Q: The target, a DUF4242 domain-containing protein, has a single phenylalanine, set in a loop between a glycine and a proline. What does a nanobody need in order to fit the surface around it?

The target sequence is: MGRYVIERELPGAGELDEQQLHDISARSNEVLAGMSHIEWVQSWVTDDKLYCVYDAANPEDIAEHARQGGFPCDRVSPVTGTISPETGR

The starting nanobody is: DVQLVESGGGLVQPGGSLRLSCAASGFTSLFSLEGWFRQAPGKEREFIGAILPITKKLYYADSEQGRFTISRDNSKNTLYLQMNSLRPEDTAVYYCAKANYYSSRFYNPDYYDYWGQGTLVTVSS

Modelled complex:
Amino acid sequence: MGRYVIERELPGAGELDEQQLHDISARSNEVLAGMSHIEWVQSWVTDDKLYCVYDAANPEDIAEHARQGGFPCDRVSPVTGTISPETGR
Amino acid sequence: DVQLVESGGGLVQPGGSLRLSCAASGFTSLFSLEGWFRQAPGKEREFIGAILPITKKLYYADSEQGRFTISRDNSKNTLYLQMNSLRPEDTAVYYCAKANYYSSRFYNPDYYDYWGQGTLVTVSS
């Protein structure tokens, strides 16, 4: 299992309401229910882009999740490390 | 499978108005991009405008801004193109198209996955 950051261009994403965010999340969960070796960790919604974090056995599963759900998949970056305030102590 | 059917084309006088419809059926992605293109004889398909329905963001070709308006009826799964102040150079076959997801290259027909058969608009005296 590796961790990946996915960038999804979605102009106007920052204006999505609660129902629209629910619908997007529900579609993702529906697709994931039919897949193994991939787990959605969290997504951040910004003005015109989503940043999504997934754990997957390989990046091809991330692309397949995007294809099945109709999600943009503009860039997939493997996580090679993490830092936090704790790292600097 | 996605099917798109355009309607509303016809003969109209210069300065007139026309509303085109594109009825869609089949699978619809929440992130799909929906667009209007046209093709005049001997020319390539030309981008008119597009909508990203999930965010309601609209895009128009610079040359068509102000004359054409894109709208959508979600209950009928139908895309509209309202064309006003029509000119003879607007004569073309008009197509609706749908992409599975947003692309910043939305002006390029190669990024659309599904196409209707087209509806002819003729602007002539």

A: Every structure and effect here is a prediction, and none rests on a binding measurement. Numbering runs sequentially along each chain, with no antibody scheme.

In the binder's CDR1, Phe31 lies against that phenylalanine, Phe71, and the target's Leu10, Ile24, Gly70 and Pro72. CDR2 meets the target's loop around Pro11 and its helix bearing Gln20, while CDR3 reaches target Glu9, Pro11, Phe71 and Pro72. This design is the baseline until a mutant improves on it.

Q: What comes of changing the binder's leucine 30 to tyrosine and tyrosine 102 to methionine?

A: Computed binding goes down, so the baseline stays. Leu30 in CDR1 rests on target Asp23, and Tyr102 in CDR3 on target Glu9 and Pro11. The mutant cannot be placed reliably, leaving no new contacts to show which swap is responsible.

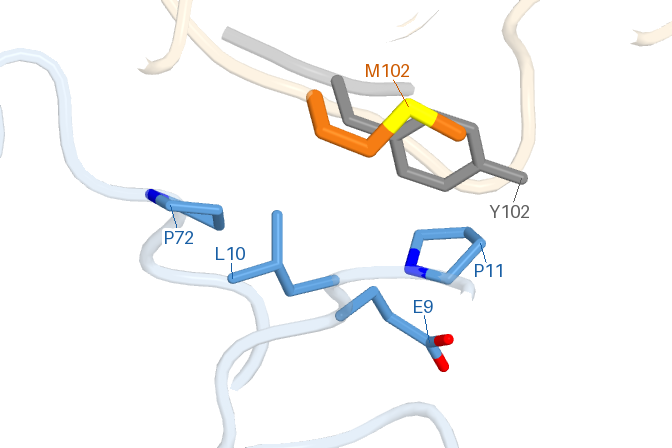
Tyrosine 102 to methionine, with the old side chain gray, the new one orange, and target Glu9, Leu10, Pro11 and Pro72 blue. The close-ups each come from a single predicted structure, whose polar contacts are dashed; only those that persist from model to model count as bonds in the text.

Q: And tyrosine 101 to alanine, in CDR3?

A: That is predicted to strengthen binding, and it becomes the baseline. Alanine keeps the tyrosine's contacts with target Phe71 and Pro72 and adds Gly70, suggesting that a small side chain lets the loops sit closer. In CDR2, Ile54 gains target Leu16 and Lys57 gains target Pro11, while Thr55 loses target Leu10.

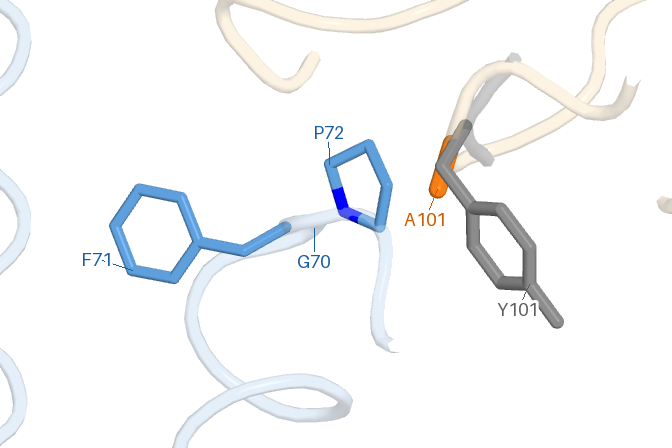
Tyrosine 101 to alanine, beside target Gly70, Phe71 and Pro72.

Q: What about leucine 52 to tyrosine, in CDR2?

A: Computed binding falls sharply, and the swap is dropped. Leucine makes a nonpolar contact with target Leu10, whereas the mutant has no dependable bound arrangement. The ring's bulk or its polar hydroxyl could be the obstacle.

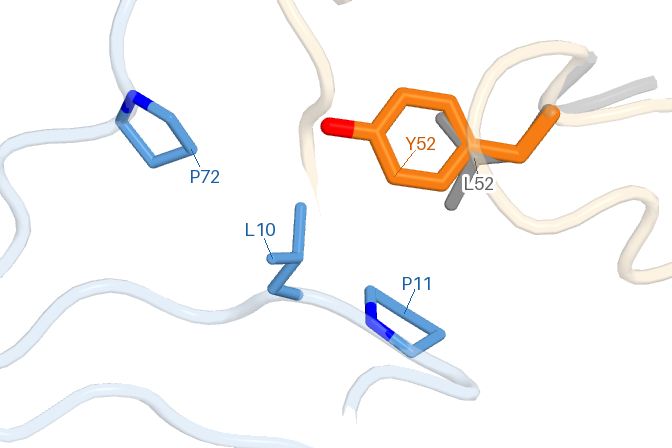
Leucine 52 to tyrosine, near target Leu10, Pro11 and Pro72.

Q: How do asparagine 100 to methionine and asparagine 108 to arginine fare in CDR3?

A: The mutant is less likely to bind, by the model, and is set aside. Position 100 only grazes target Gly70 before and after, and 108 has no lasting contact in either form. Binder Ala101 loses target Pro72 while Ile54 gains packing against target Gln20, so any effect may be indirect.

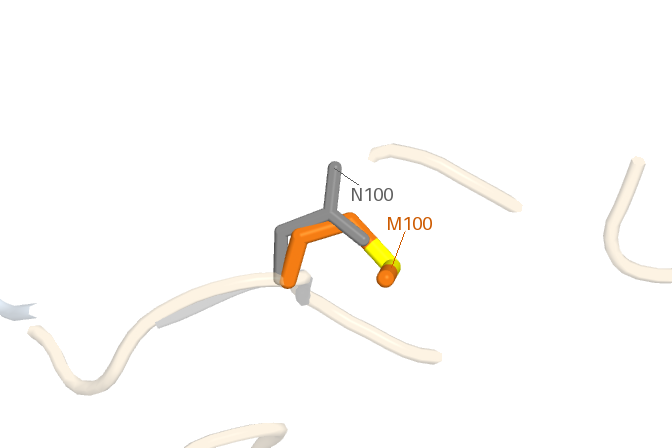
Asparagine 100 to methionine, with no target residue near enough to draw.

Q: Suppose the swaps are threonine 55 to lysine, lysine 57 to glutamine and tyrosine 102 to leucine?

A: Together they are predicted to weaken binding greatly, and none is kept. In the baseline, Thr55 hydrogen-bonds to the backbone of target Pro11, and all three residues lean on that proline. The mutant finds no convincing position, perhaps because so much around one target residue changes at once.

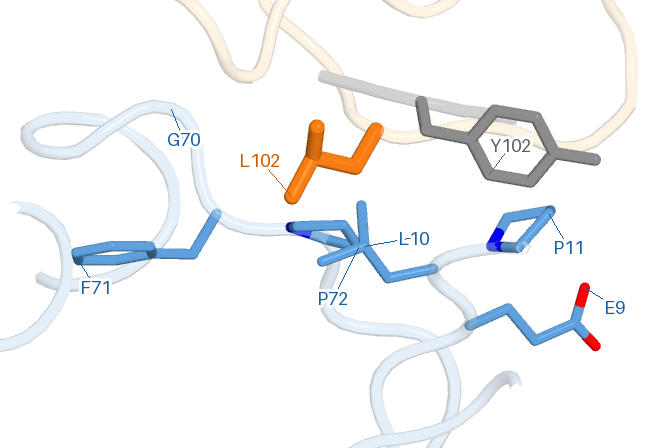
Tyrosine 102 to leucine, laid onto the baseline's pose, near target Glu9, Leu10, Pro11 and Pro72.

Q: What of alanine 101 to glutamine, tyrosine 102 to isoleucine and serine 104 to asparagine?

A: Computed binding goes far down, leaving the baseline in place. Ala101 fits against the target's Phe71 loop, Tyr102 covers target Glu9 and Pro11, and Ser104 brushes that glutamate. Glutamine may crowd the loop, but with no trustworthy pose for the mutant, that is a guess.

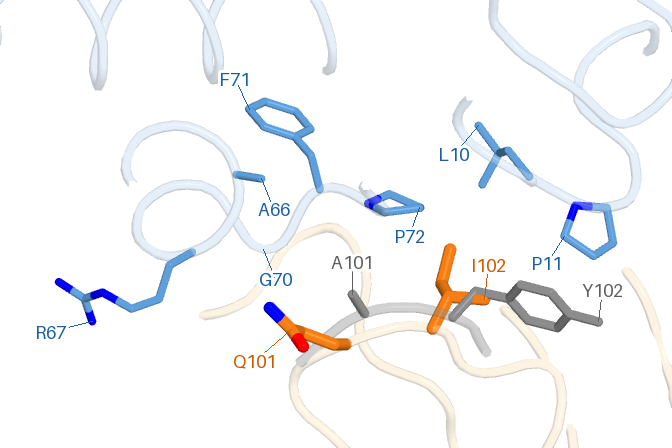
Tyrosine 102 to isoleucine and alanine 101 to glutamine, with target residues including Leu10, Pro11, Phe71 and Pro72.

Q: And serine 29 to tyrosine with lysine 57 to valine?

A: Computed binding goes up, and both join the baseline. In CDR1, serine hardly reaches target Gly69 and Gly70, but tyrosine settles against them. Glycines leave their backbone exposed, which may suit a longer side chain. In CDR2, valine keeps lysine's contact with target Pro11 without the charge. Either swap could supply the gain.

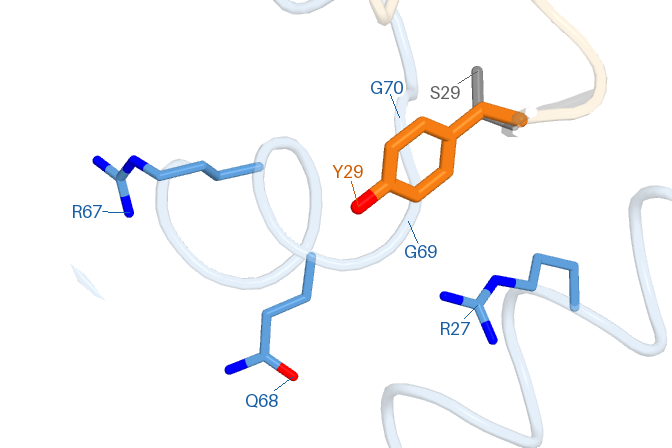
Serine 29 to tyrosine, near target Arg27, Gln68, Gly69 and Gly70.

Q: What follows from tyrosine 29 to histidine plus alanine 101 to tyrosine?

A: The pair is predicted to weaken binding and is discarded. His29 holds target Gly70 but loses Gly69, and Tyr101 holds target Pro72 but loses Gly70 and Phe71. This fits the earlier preference for alanine at 101, though histidine may contribute.

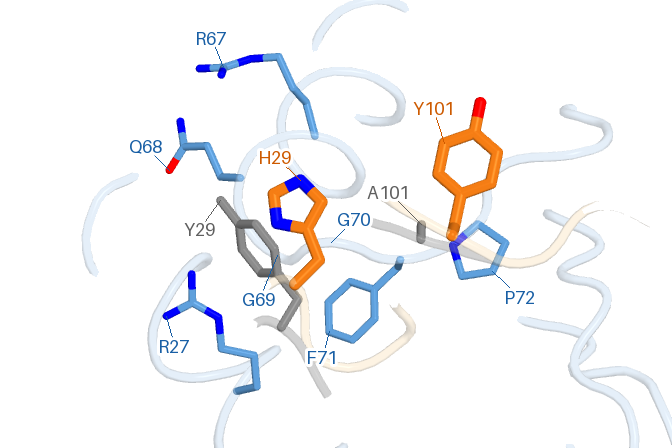
Tyrosine 29 to histidine and alanine 101 to tyrosine, along target Arg67 through Pro72.

Q: What does threonine 28 to glutamate do by itself?

A: By the model, the mutant is more likely to bind, so Glu28 is carried forward. Neither side chain at this CDR1 position touches the target consistently, and the contacts do not explain the gain. A longer-range effect of the negative charge is possible.

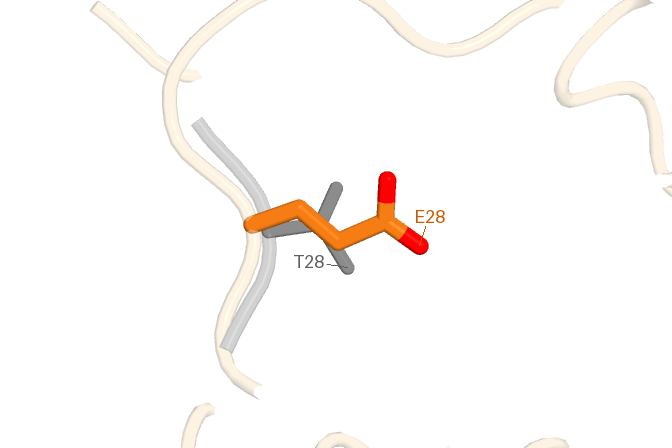
Threonine 28 to glutamate, with no target residue within drawing range.

Q: And serine 32 to alanine, also in CDR1?

A: Computed binding is about the same, and serine stays. Neither residue makes a stable contact with the target, so the hydroxyl seems to matter little.

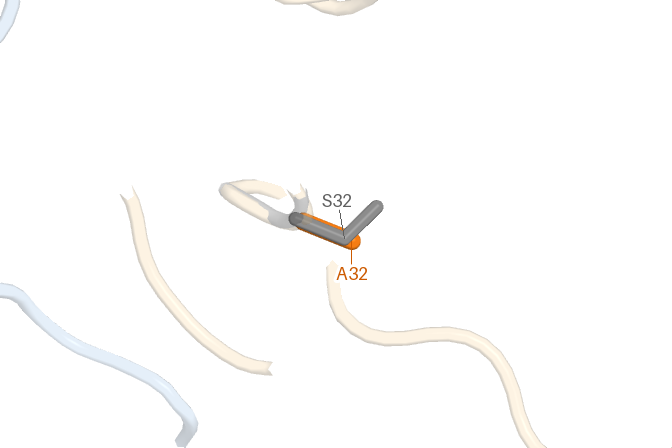
Serine 32 to alanine, with no target residue close enough to show.

Q: How about phenylalanine 31 to asparagine?

A: This is predicted to weaken binding severely, so Phe31 remains. Its ring spans target Leu10, Ile24, Phe71 and Pro72, of which asparagine retains only Pro72. The binder shifts: its Phe27 and Leu30 find new contacts, but its Tyr29 loses target Gly69 and its Ile54 loses target Leu16 and Ile24. A small polar amide apparently cannot anchor it on this hydrophobic patch.

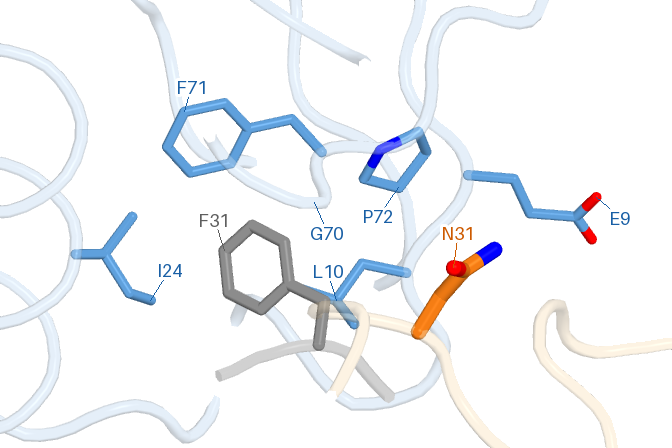
Phenylalanine 31 to asparagine, among target Leu10, Ile24, Phe71 and Pro72.

Q: What happens with leucine 52 to phenylalanine?

A: Predicted binding holds level, and the baseline keeps leucine. Both side chains sit against target Leu10 and Pro11. Since a ring is tolerated, the earlier trouble with tyrosine probably comes from its hydroxyl, although the two mutants start from different baselines.

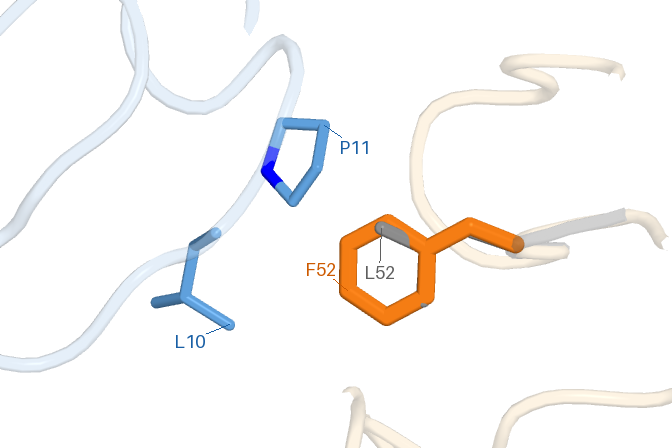
Leucine 52 to phenylalanine, beside target Leu10 and Pro11.

Q: And tyrosine 29 to glutamine?

A: The mutant is about as likely to bind, by the model, so tyrosine stays. Glutamine keeps target Gly70 and trades packing on Gly69 for a hydrogen bond to the backbone of target Gln68. One interaction seems to make up for the other.

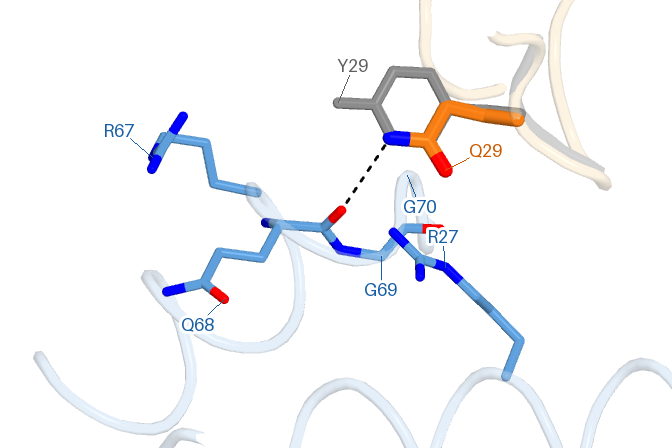
Tyrosine 29 to glutamine, next to target Gln68, Gly69 and Gly70.

Q: What about tyrosine 29 to serine, asparagine 100 to proline and aspartate 110 to glutamate?

A: Computed binding drops steeply, and all three are left behind. Ser29 only skims the target glycines that tyrosine covers, and binder Leu30 and Ile54 both lose target Ile24. In CDR3, position 100 still grazes target Gly70 and 110 still has no steady partner. Proline could distort that loop, but its share cannot be separated out.

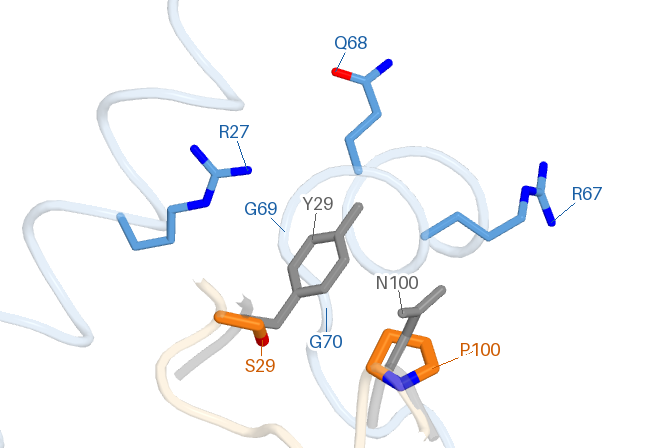
Tyrosine 29 to serine and asparagine 100 to proline, with target Arg27 and Arg67 through Gly70.

Q: And tyrosine 59 to aspartate, alanine 99 to leucine and asparagine 100 to leucine?

A: These are predicted to strengthen binding, and all three enter the baseline. The contacts offer little explanation. Position 59 in CDR2 gives up a faint touch on target Pro11, while in CDR3, 99 still makes no regular contact and 100 still just brushes target Gly70.

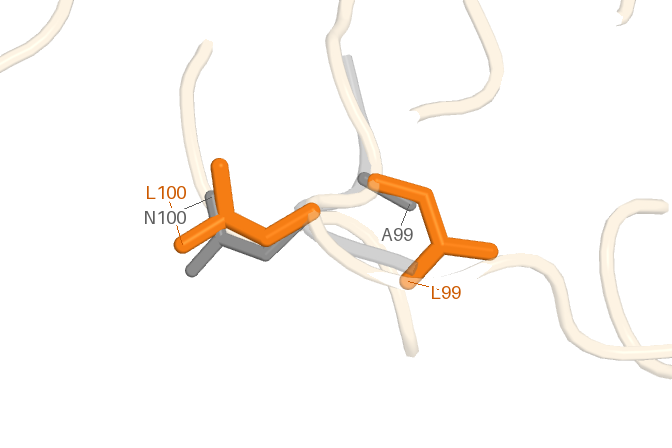
Asparagine 100 to leucine and alanine 99 to leucine, with no target residue near enough to appear.

Q: How does the binder take tyrosine 29 to glutamate, isoleucine 54 to tyrosine and tyrosine 102 to valine?

A: It is far less likely to bind, by the model, and the baseline stands. Ile54 nestles against target Leu16 and Ile24, its backbone hydrogen-bonded to target Gln20. Tyrosine might be too bulky there, but the mutant cannot be positioned with confidence, and it also removes the rings covering the target's glycine pair and its Glu9, Leu10 and Pro11.

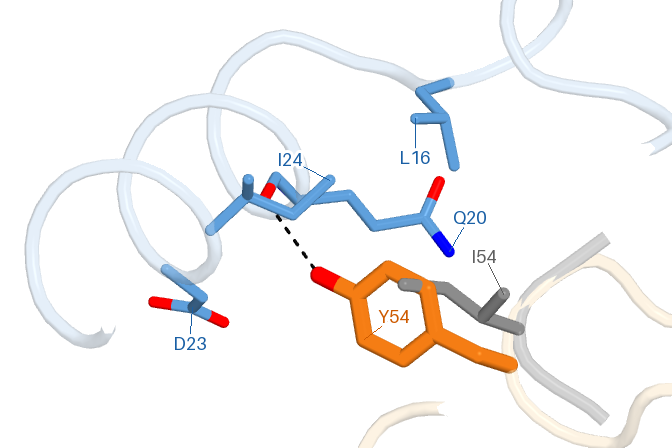
Isoleucine 54 to tyrosine, beside target Leu16, Gln20, Asp23 and Ile24.

Q: What of tyrosine 29 to isoleucine with tyrosine 102 to isoleucine?

A: Computed binding goes down a long way, so both tyrosines stay. Ile29 loses hold of the target glycines, and Ile102 meets target Pro72 instead of Glu9, Leu10 and Pro11. CDR2 contacts change too, with Leu52 losing target Leu10 and Ile54 losing target Leu16 and Ile24. The shorter, branched side chains may lack the reach, though neither swap is isolated.

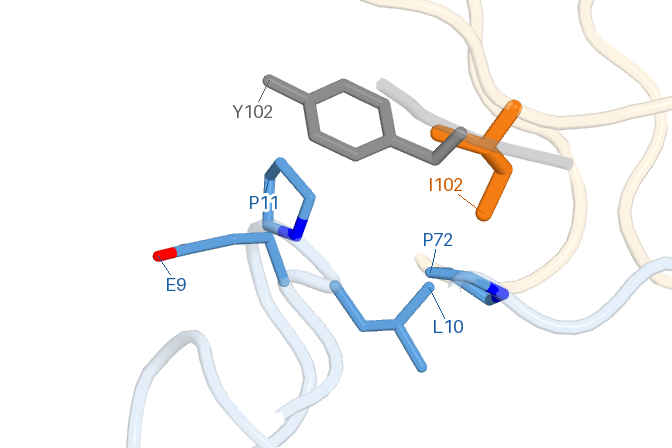
Tyrosine 102 to isoleucine, near target Glu9, Leu10, Pro11 and Pro72.

Q: And serine 32 to alanine on this baseline?

A: Predicted binding is again essentially unchanged, and serine is retained. As before, neither residue engages the target steadily.

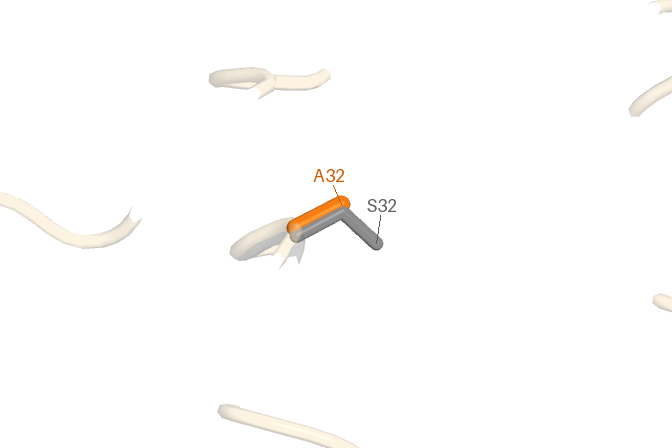
Serine 32 to alanine, with the target too distant to draw.

Q: Which design comes out best overall?

A: The current baseline, which is predicted to bind far better than the start. It carries Glu28, Tyr29, Val57, Asp59, Leu99, Leu100 and Ala101.

Its sequence is: DVQLVESGGGLVQPGGSLRLSCAASGFEYLFSLEGWFRQAPGKEREFIGAILPITKVLDYADSEQGRFTISRDNSKNTLYLQMNSLRPEDTAVYYCAKLLAYSSRFYNPDYYDYWGQGTLVTVSS

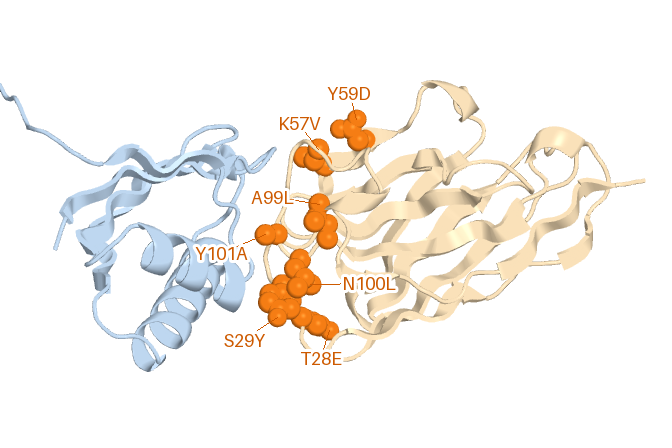
The whole final complex, with the target pale blue, the binder pale orange and the side chains that differ from the start as orange spheres.

Q: So what does this target want from a binder?

A: The predictions favor mostly nonpolar packing, centered on a large hydrophobic ring at binder position 31 against target Leu10, Ile24, Phe71 and Pro72. Nearby, they favor a small residue at 101, and tyrosine or glutamine at 29 to reach the backbone around target Gly70. Leucine or phenylalanine suits position 52, against target Leu10 and Pro11.

Binder Ile54, Thr55, Val57 and Tyr102 extend that surface, though they are only ever changed alongside other positions. Glu28 and the trio of Asp59, Leu99 and Leu100 are favored for reasons the contacts leave unclear.

The predictions argue against a small polar residue at 31, tyrosine at 52 and bulk at 101. They also suggest leaving Tyr102 in place, since every mutant that replaces it has lower computed binding.